# Reviewing a minibinder interface on uridine phosphorylase

This site on uridine phosphorylase poses a problem of mixed chemistry. Small hydrophobic side chains and aromatic rings lie among acidic and basic groups, spread over helices, a loop and a strand. A binder has to cover the nonpolar surface without stranding the polar groups beside it.

The target sequence: MACRTDMKLLDRFQFILPDLCFLTDDPYRVKMIAAHYLDHVEIFTETRGQVGLTGTFNNVPIIVLSAGIGKTSTMAYLTELCLKNQIKRVVYFGDCITNDPGLPIGSIVLINKAYENGKCYDASGKMLQNTEAILRETNIQVQNCVTTTDDHYLIDKKYRISQDSKVLDFTTAPIYKLNETANGLEALSILTVCENMSTNETIEEAARQRGGQIAIQLALRILSFHANILQ

The starting minibinder, 76 residues long: MTKKQREAVKRLSELIAEMRAILKKYPADKMNDEVFDELTRLLAEFVEVSVAARLPEKEKREFGRKSYEVRAAILA

Predicted starting complex, target first:
């Protein structure tokens, strides 16, 4: 059986979706974000185990969508969403692994560049600038990092980062590649360190859920940022 | 209101009361990961019930206010 190119990952929806997308891996994260941060929640898809919903964050309408773990699943969901809706801005939230023994578990990582297969892809410069504006109003500590995006670690824990990057993740590079090829799309990944290759520390699941709240709040503020930086 | 809407109001009220009781015992400065997870499960059910019920505007505003107060208390 050939791959089905006409398969629908998203349910048919009866309303126009917002153009701001909070993208993540875990459907439970989607439900948690809606529960803690959104008003006027409407679910538009629950097919195949993933959840997509809309709601308002500080009166700004957004999409929150889970796409599973890894590049292939994430790009399938994001691509279908972009085909069905005009998406202006995507923030990705998820986990990363670090090879830097000095980068603690739970650290918030802002990905300015993502490496995959010998190529490097950039975050949205506008979203990075907006992030700087937001951070000036807070005491949130973030690390600006280059990531290597590679699913290999999911199946081989002996895999090690061969690029000069502090972190490894599973999704960022192809999202940034789409940013470069899909006119008008802005993308930024905000990740939390869930594992350290050098120290062998791994975050506890309960701690991961609560510890990610600051990063989620930052990601929501970045996604919904409406300040003009100049026309 | 319909019977389903009245049942939803009852459940939403129970959820608010349960979360408030937890927060009285575990305010934000005494919050731990397990309590946070339980509050998250209760909030998620609150959203599910609220979305399904399609409540009248008066009840939506009342529960919206109560939900906001609970969410703010969790993250205080």
């Amino acid at each position: 059986m050939a791959c089905r190119t006409d398969m629908k990952l998203l349910d048919r929806f009866q309303f126009i979706l917002p153009d701001l997308c909070f993208l993540t891996d875990d459907p439970y994260r989607v439900k948690m974000i809606a529960a803690h941060y959104l008003d006027h929640v409407e679910i538009f898809t629950e097919t195949r185990g993933q959840v997509g919903l809309t709601g308002t964050f500080n009166n700004v309408p957004i999409i929150v969508l889970s796409a599973g773990i890894g590049k292939t699943s994430t790009m399938a969901y994001l691509t279908e969403l972009c085909l069905k809706n005009q998406i202006k801005r995507v923030v990705y939230f998820g986990d990363c692994i670090t090879n830097d023994p000095g980068l603690p578990i739970g650290s918030i990582v802002l990905i300015n560049k993502a490496y995959e297969n010998g190529k490097c892809y950039d975050a949205s410069g506008k979203m990075l600038q907006n992030t700087e504006a937001i951070l000036r109003e807070t005491n949130i500590q973030v690390q600006n990092c280059v990531t290597t995006t590679d699913d290999h670690y999911l199946i081989d824990k002996k895999y090690r980062i061969s690029q000069d990057s502090k972190v490894l993740d599973f999704t960022t590079a192809p999202i940034y590649k789409l940013n470069e090829t899909a006119n008008g799309l802005e993308a930024l990944s905000i990740l939390t360190v869930c594992e350290n290759m050098s120290t062998n520390e791994t975050i506890e699941e309960a701690a991961r859920q609560r510890g990610g709240q600051i990063a989620i709040q930052l990601a929501l503020r970045i996604l919904s940022f409406h300040a003009n930086i100049l026309q | 209101m319909t019977k389903k809407q009245r049942e939803a109001v009852k459940r939403l009220s129970e959820l608010i009361a349960e979360m408030r009781a937890i927060l009285k015992k575990y305010p934000a400065d005494k919050m731990n990961d397990e309590v946070f997870d339980e509050l998250t499960r209760l909030l998620a059910e609150f959203v599910e019930v609220s979305v399904a019920a399609r409540l009248p505007e008066k009840e939506k505003r009342e529960f919206g206010r109560k939900s906001y107060e609970v969410r703010a208390a969790i993250l205080a």

All structures and binding outcomes here were computed, and none was measured. Each round made one substitution in the parent sequence, meaning the best design up to that point.

## 1. Alanine 28 to leucine

With alanine 28 to leucine applied, predicted binding was greatly reduced. The binder's Ala28 sat in a loop and only grazed the target's Arg210, and the leucine variant could not be placed reliably on the target. The loop may have lacked room for a larger side chain, though so faint a contact did not explain the loss. Alanine was kept.

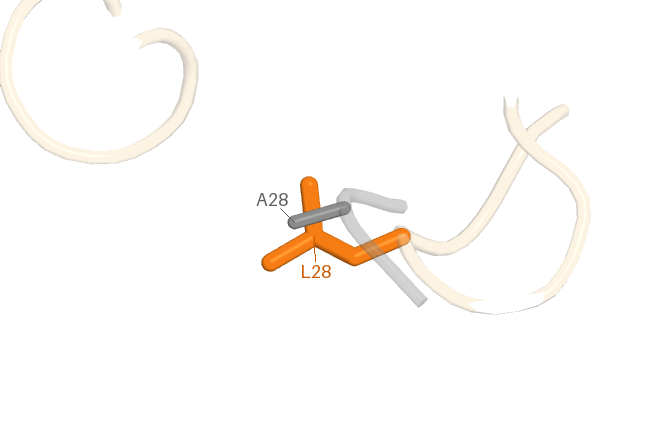
Alanine 28 (gray) to leucine (orange), laid onto the parent's pose, with no target residue (blue in other close-ups) near enough to draw. Dashes in these pictures mark polar contacts in a single prediction; the text follows the consensus of the predictions, so the two can differ.

## 2. Leucine 75 to histidine

The leucine 75 to histidine variant was built from the parent sequence and was predicted to be much the stronger binder. On the binder's third helix, Leu75 had rested against the target's Tyr37. Histidine kept that contact and also lay against the target's His36, forming a hydrogen bond with it. Elsewhere, the binder's Asp33 came into contact with the target's Arg210. A ring able both to cover surface and to hydrogen bond probably suited this polar, aromatic patch better than a hydrocarbon did. His75 was carried forward.

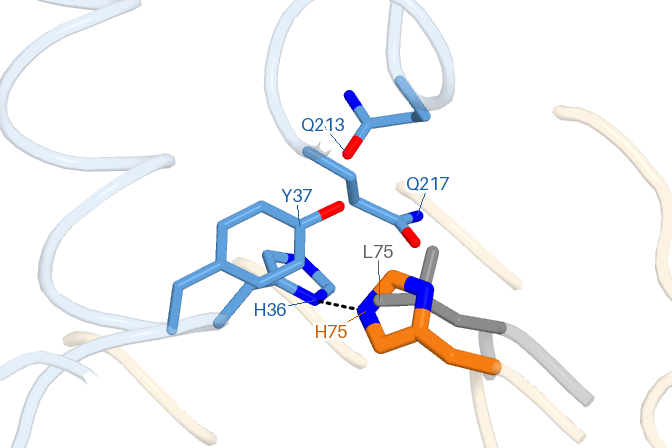
Leucine 75 to histidine, with the target's His36, Tyr37, Gln213 and Gln217.

## 3. Arginine 71 to aspartate

What arginine 71 to aspartate produced was far weaker predicted binding. Arg71, on the binder's third helix, had lain against the target's His36 and formed a salt bridge with its Asp39. The variant had no dependable binding mode. Aspartate offered less reach and would have faced Asp39 with a like charge, and either could have mattered. The substitution was dropped.

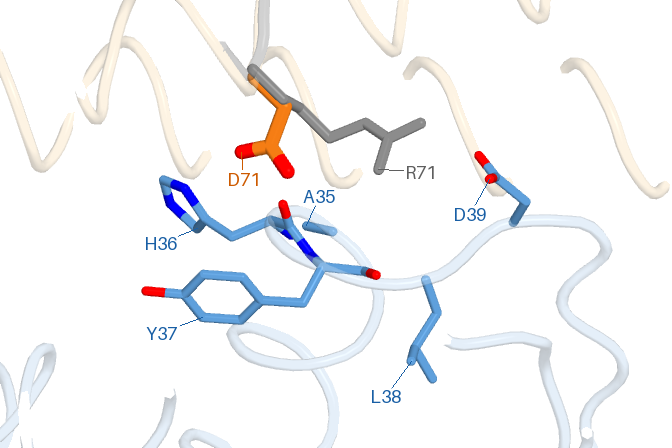
Arginine 71 to aspartate, laid onto the parent's pose beside the target's His36, Leu38 and Asp39.

## 4. Arginine 71 to valine

With arginine 71 to valine applied, modelled binding was sharply reduced, and the complex became uncertain. Valine is uncharged, so repulsion from the target's Asp39 could not account for both results at this position. Losing arginine's salt bridge and its contact with the target's His36 was the likelier common cause. Arg71 stayed.

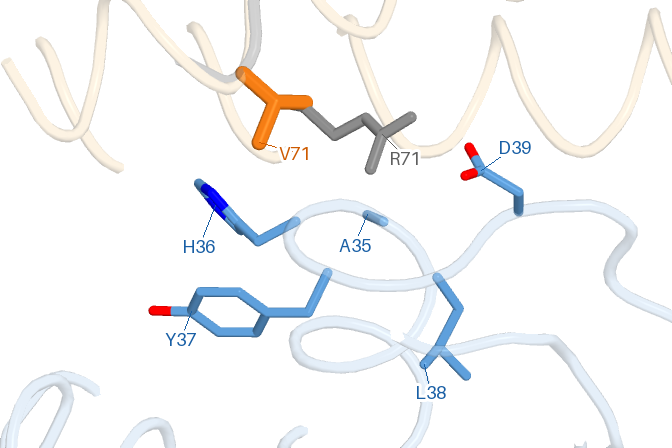
Arginine 71 to valine, laid onto the parent's pose beside target residues Ala35 through Asp39.

## 5. Phenylalanine 36 to serine

The phenylalanine 36 to serine variant was computed to be a much weaker binder than the parent sequence. From the binder's second helix, Phe36 had pressed against the target's His36 and Gln213. With serine, no convincing complex emerged, presumably because a small polar group left the ring's space empty. The parent sequence was unchanged.

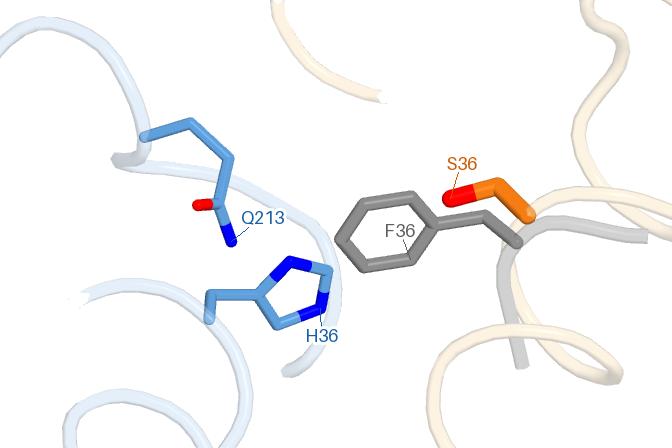
Phenylalanine 36 to serine, with the target's His36 and Gln213.

## 6. Aspartate 37 to valine

What aspartate 37 to valine produced was tighter predicted binding. Asp37, on the binder's second helix, had made no consistent contact, whereas valine settled against the target's Ala206 and Gln209. The binder's Asp33 also reached the target's Ala207, and its Arg71 gained a hydrogen bond to the target backbone at Leu38. A compact nonpolar group plausibly matched the alanine methyl and glutamine methylenes better than a carboxylate, which is costly to strip of water. Val37 joined His75 in the parent sequence.

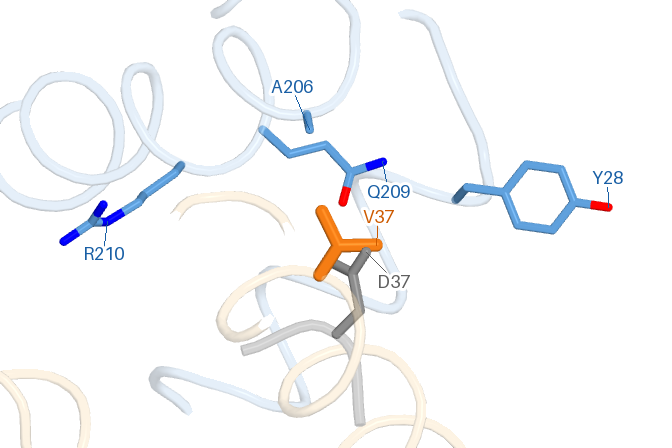
Aspartate 37 to valine, with the target's Tyr28, Ala206, Gln209 and Arg210.

## 7. Aspartate 33 to methionine

With aspartate 33 to methionine applied, expected binding fell steeply. By this round Asp33, on the binder's second helix, touched the target's Ala206 and Ala207 and formed a salt bridge with its Arg210. The methionine variant found no trustworthy position on the target. Unlike the aspartate at 37, this one had a charged partner, which probably made a nonpolar replacement costly. Asp33 was retained.

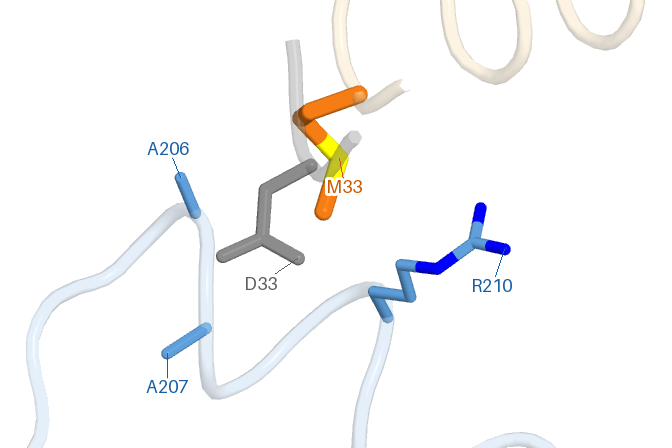
Aspartate 33 to methionine, with the target's Ala206, Ala207 and Arg210.

## 8. Threonine 40 to leucine

The threonine 40 to leucine variant was predicted to be by far the weaker binder. Thr40, on the binder's second helix, had fitted against the target's Met32 and His36 and hydrogen bonded to the latter. Leucine left the binding mode unresolved. It both removed the hydroxyl and added bulk, and this round could not separate the two effects. Threonine stayed.

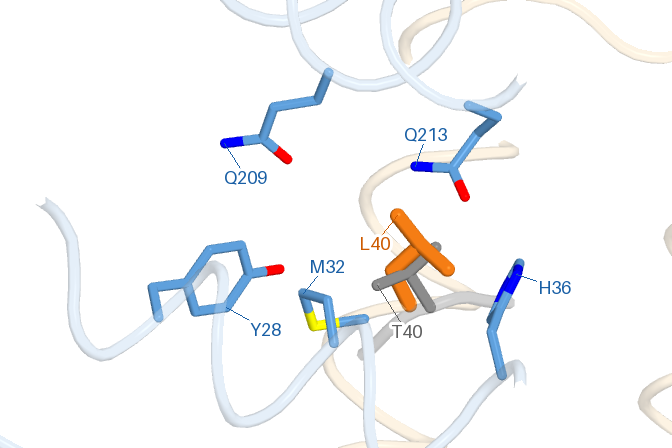
Threonine 40 to leucine, with the target's Tyr28, Met32, His36, Gln209 and Gln213.

## 9. Phenylalanine 36 to leucine

What phenylalanine 36 to leucine produced was much weaker modelled binding. In the current parent sequence, the ring contacted the target's His36, Arg210 and Gln213, while the leucine variant had no reliable placement. Together with the serine result, this suggested that hydrophobicity alone was insufficient and that the ring's size or flatness mattered. Leucine was not adopted.

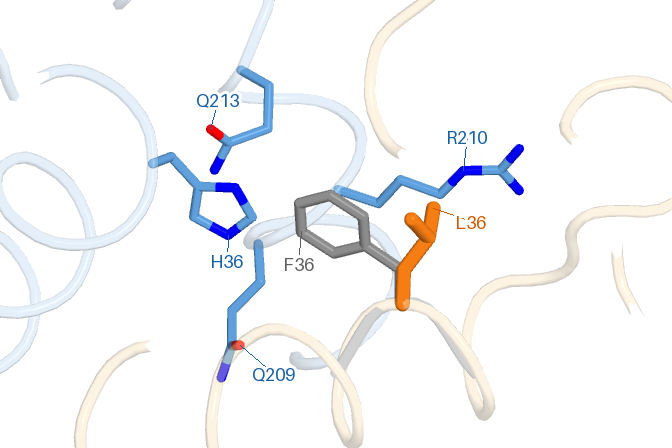
Phenylalanine 36 to leucine, laid onto the parent's pose among the target's His36, Gln209, Arg210 and Gln213.

## 10. Phenylalanine 36 to tyrosine

With phenylalanine 36 to tyrosine applied, predicted binding was greatly reduced. Tyrosine still met the target's His36, Arg210 and Gln213. However, the binder's Met31 no longer leaned on the target's Arg210, and its Arg71 lost the hydrogen bond to the target's Leu38. The added hydroxyl may have been awkward to accommodate, although these modest changes did not fully explain so large a drop. Phe36 remained.

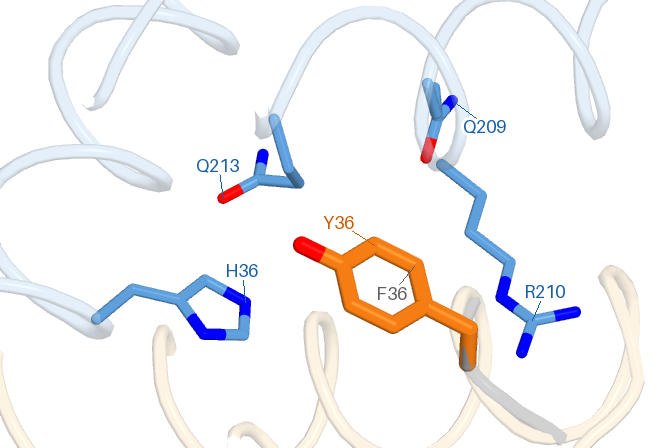
Phenylalanine 36 to tyrosine, with the target's His36, Gln209, Arg210 and Gln213.

## 11. Arginine 71 to asparagine

The arginine 71 to asparagine variant was modelled as much the weaker binder. Arginine had engaged the target's His36, the backbone of its Leu38 and the charge of its Asp39, and with asparagine the complex was poorly defined. Acidic, nonpolar and neutral polar replacements had now all fared badly, which pointed to a need for length, positive charge or both. Arginine was kept.

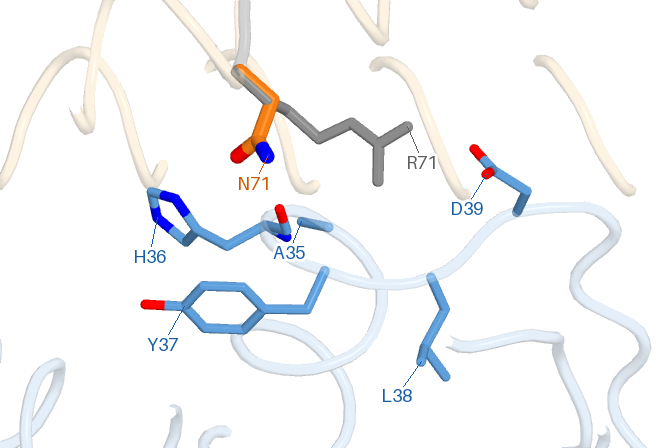
Arginine 71 to asparagine, laid onto the parent's pose beside the target's His36, Leu38 and Asp39.

## 12. Aspartate 33 to glutamine

What aspartate 33 to glutamine produced was far weaker computed binding. Glutamine still touched the target's Ala206, Ala207 and Arg210, but the salt bridge was gone. The binder's Met31 also lost both its backbone hydrogen bond and its packing with Arg210, and the binder's Arg71 let go of the target's Leu38. As with methionine, the missing charge seemed responsible, perhaps because aspartate held Arg210 in place for its other partners. The substitution was set aside.

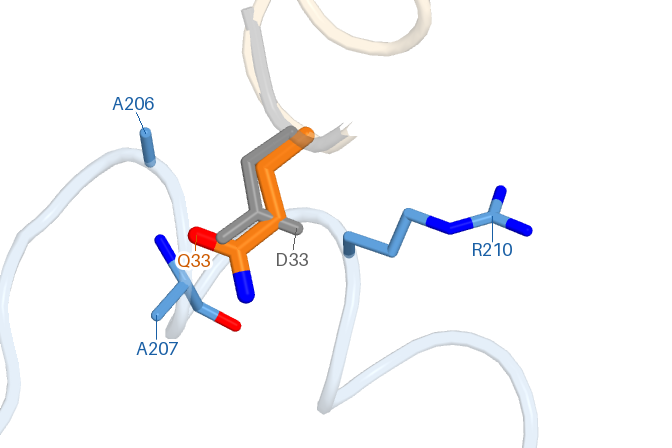
Aspartate 33 to glutamine, with the target's Ala206, Ala207 and Arg210.

## 13. Methionine 31 to glutamine

With methionine 31 to glutamine applied, predicted binding was roughly maintained. This binder loop residue stopped resting on the target's Arg210 but kept its backbone hydrogen bond to it. That bond does not require a particular side chain, which may explain the tolerance. With no clear gain, the parent sequence kept Met31.

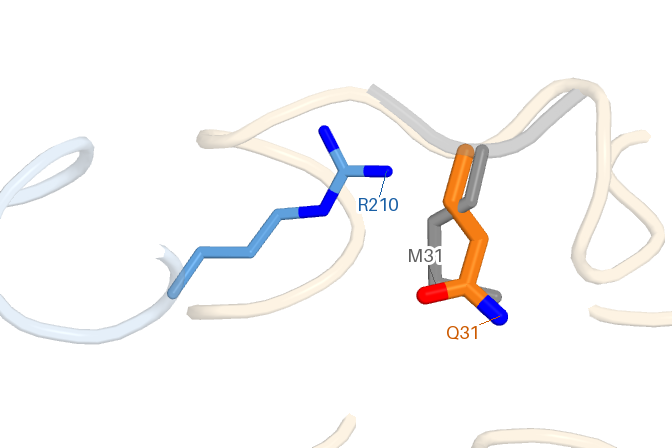
Methionine 31 to glutamine, with the target's Arg210.

## 14. Leucine 43 to lysine

The leucine 43 to lysine variant was expected to be a far weaker binder than the parent sequence. Leu43, on the binder's second helix, had covered the target's Ala35 and His36, and lysine gave no credible arrangement of the two proteins. It would probably have buried a charge with no acidic partner. Leucine was retained.

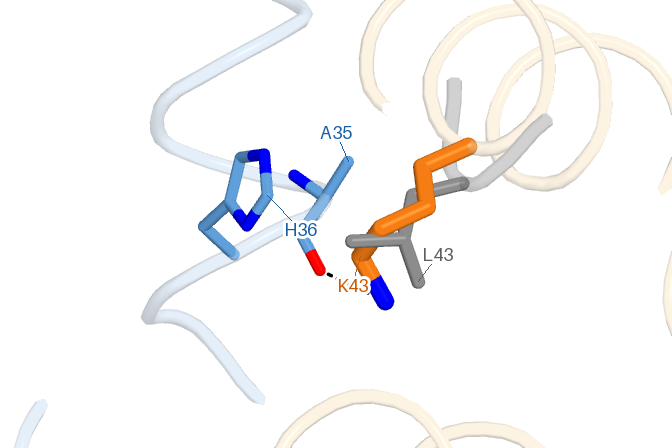
Leucine 43 to lysine, with the target's Ala35 and His36.

## 15. Tyrosine 68 to arginine

What tyrosine 68 to arginine produced was tighter modelled binding. Tyr68, on the binder's third helix, had lacked any lasting contact with the target. Arginine reached the target's Asp39, lying against it and forming a salt bridge, while the binder's Arg71, about a helical turn away, kept its own. The added charge pairing was the likely source of the gain. Arg68 was carried forward.

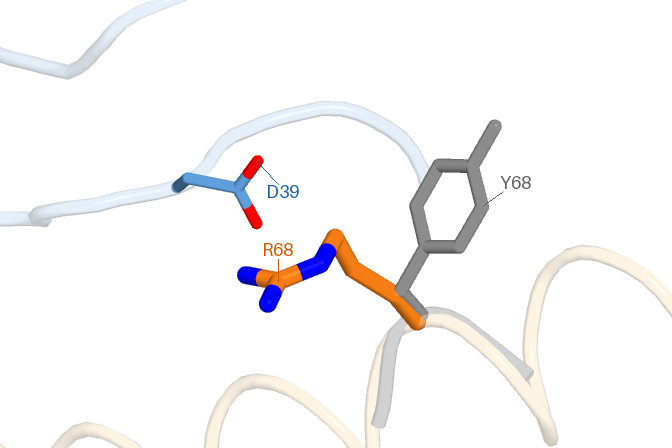
Tyrosine 68 to arginine, with the target's Asp39.

## The resulting design and the site's preferences

The best design combined Val37, Arg68 and His75. It was predicted to bind far better than the start, with a confidently modelled interface.

Its sequence: MTKKQREAVKRLSELIAEMRAILKKYPADKMNDEVFVELTRLLAEFVEVSVAARLPEKEKREFGRKSREVRAAIHA

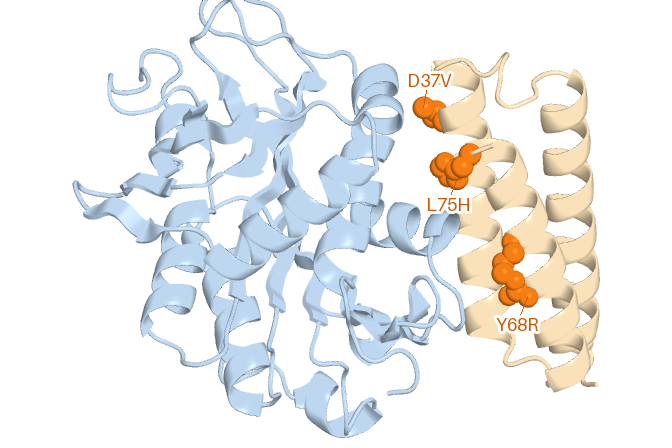
The whole final complex, with the target pale blue, the binder pale orange and the substituted side chains Val37, Arg68 and His75 as orange spheres.

The predictions favored surrounding the target's His36 with both nonpolar surface and hydrogen bond partners. On the binder, that meant phenylalanine at 36, hydrophobic Leu43 and Ile74, a small hydroxyl-bearing residue at 40 and histidine at 75. They also favored matched charges on either side, with binder Asp33 facing target Arg210 and binder Arg68 and Arg71 facing target Asp39, along with a compact nonpolar residue at binder position 37. The binder's Val47 and Val51 covered the target's Val41, and its Arg54 paired with the target's Glu42, but these positions, like 74, were never varied.

Binder position 31 tolerated glutamine with its backbone bond intact. Elsewhere on the binder, the predictions argued against neutralizing Asp33, replacing Arg71 with a short side chain, putting leucine at 28 or 40, placing lysine at 43, or exchanging Phe36 even for a relative as close as tyrosine.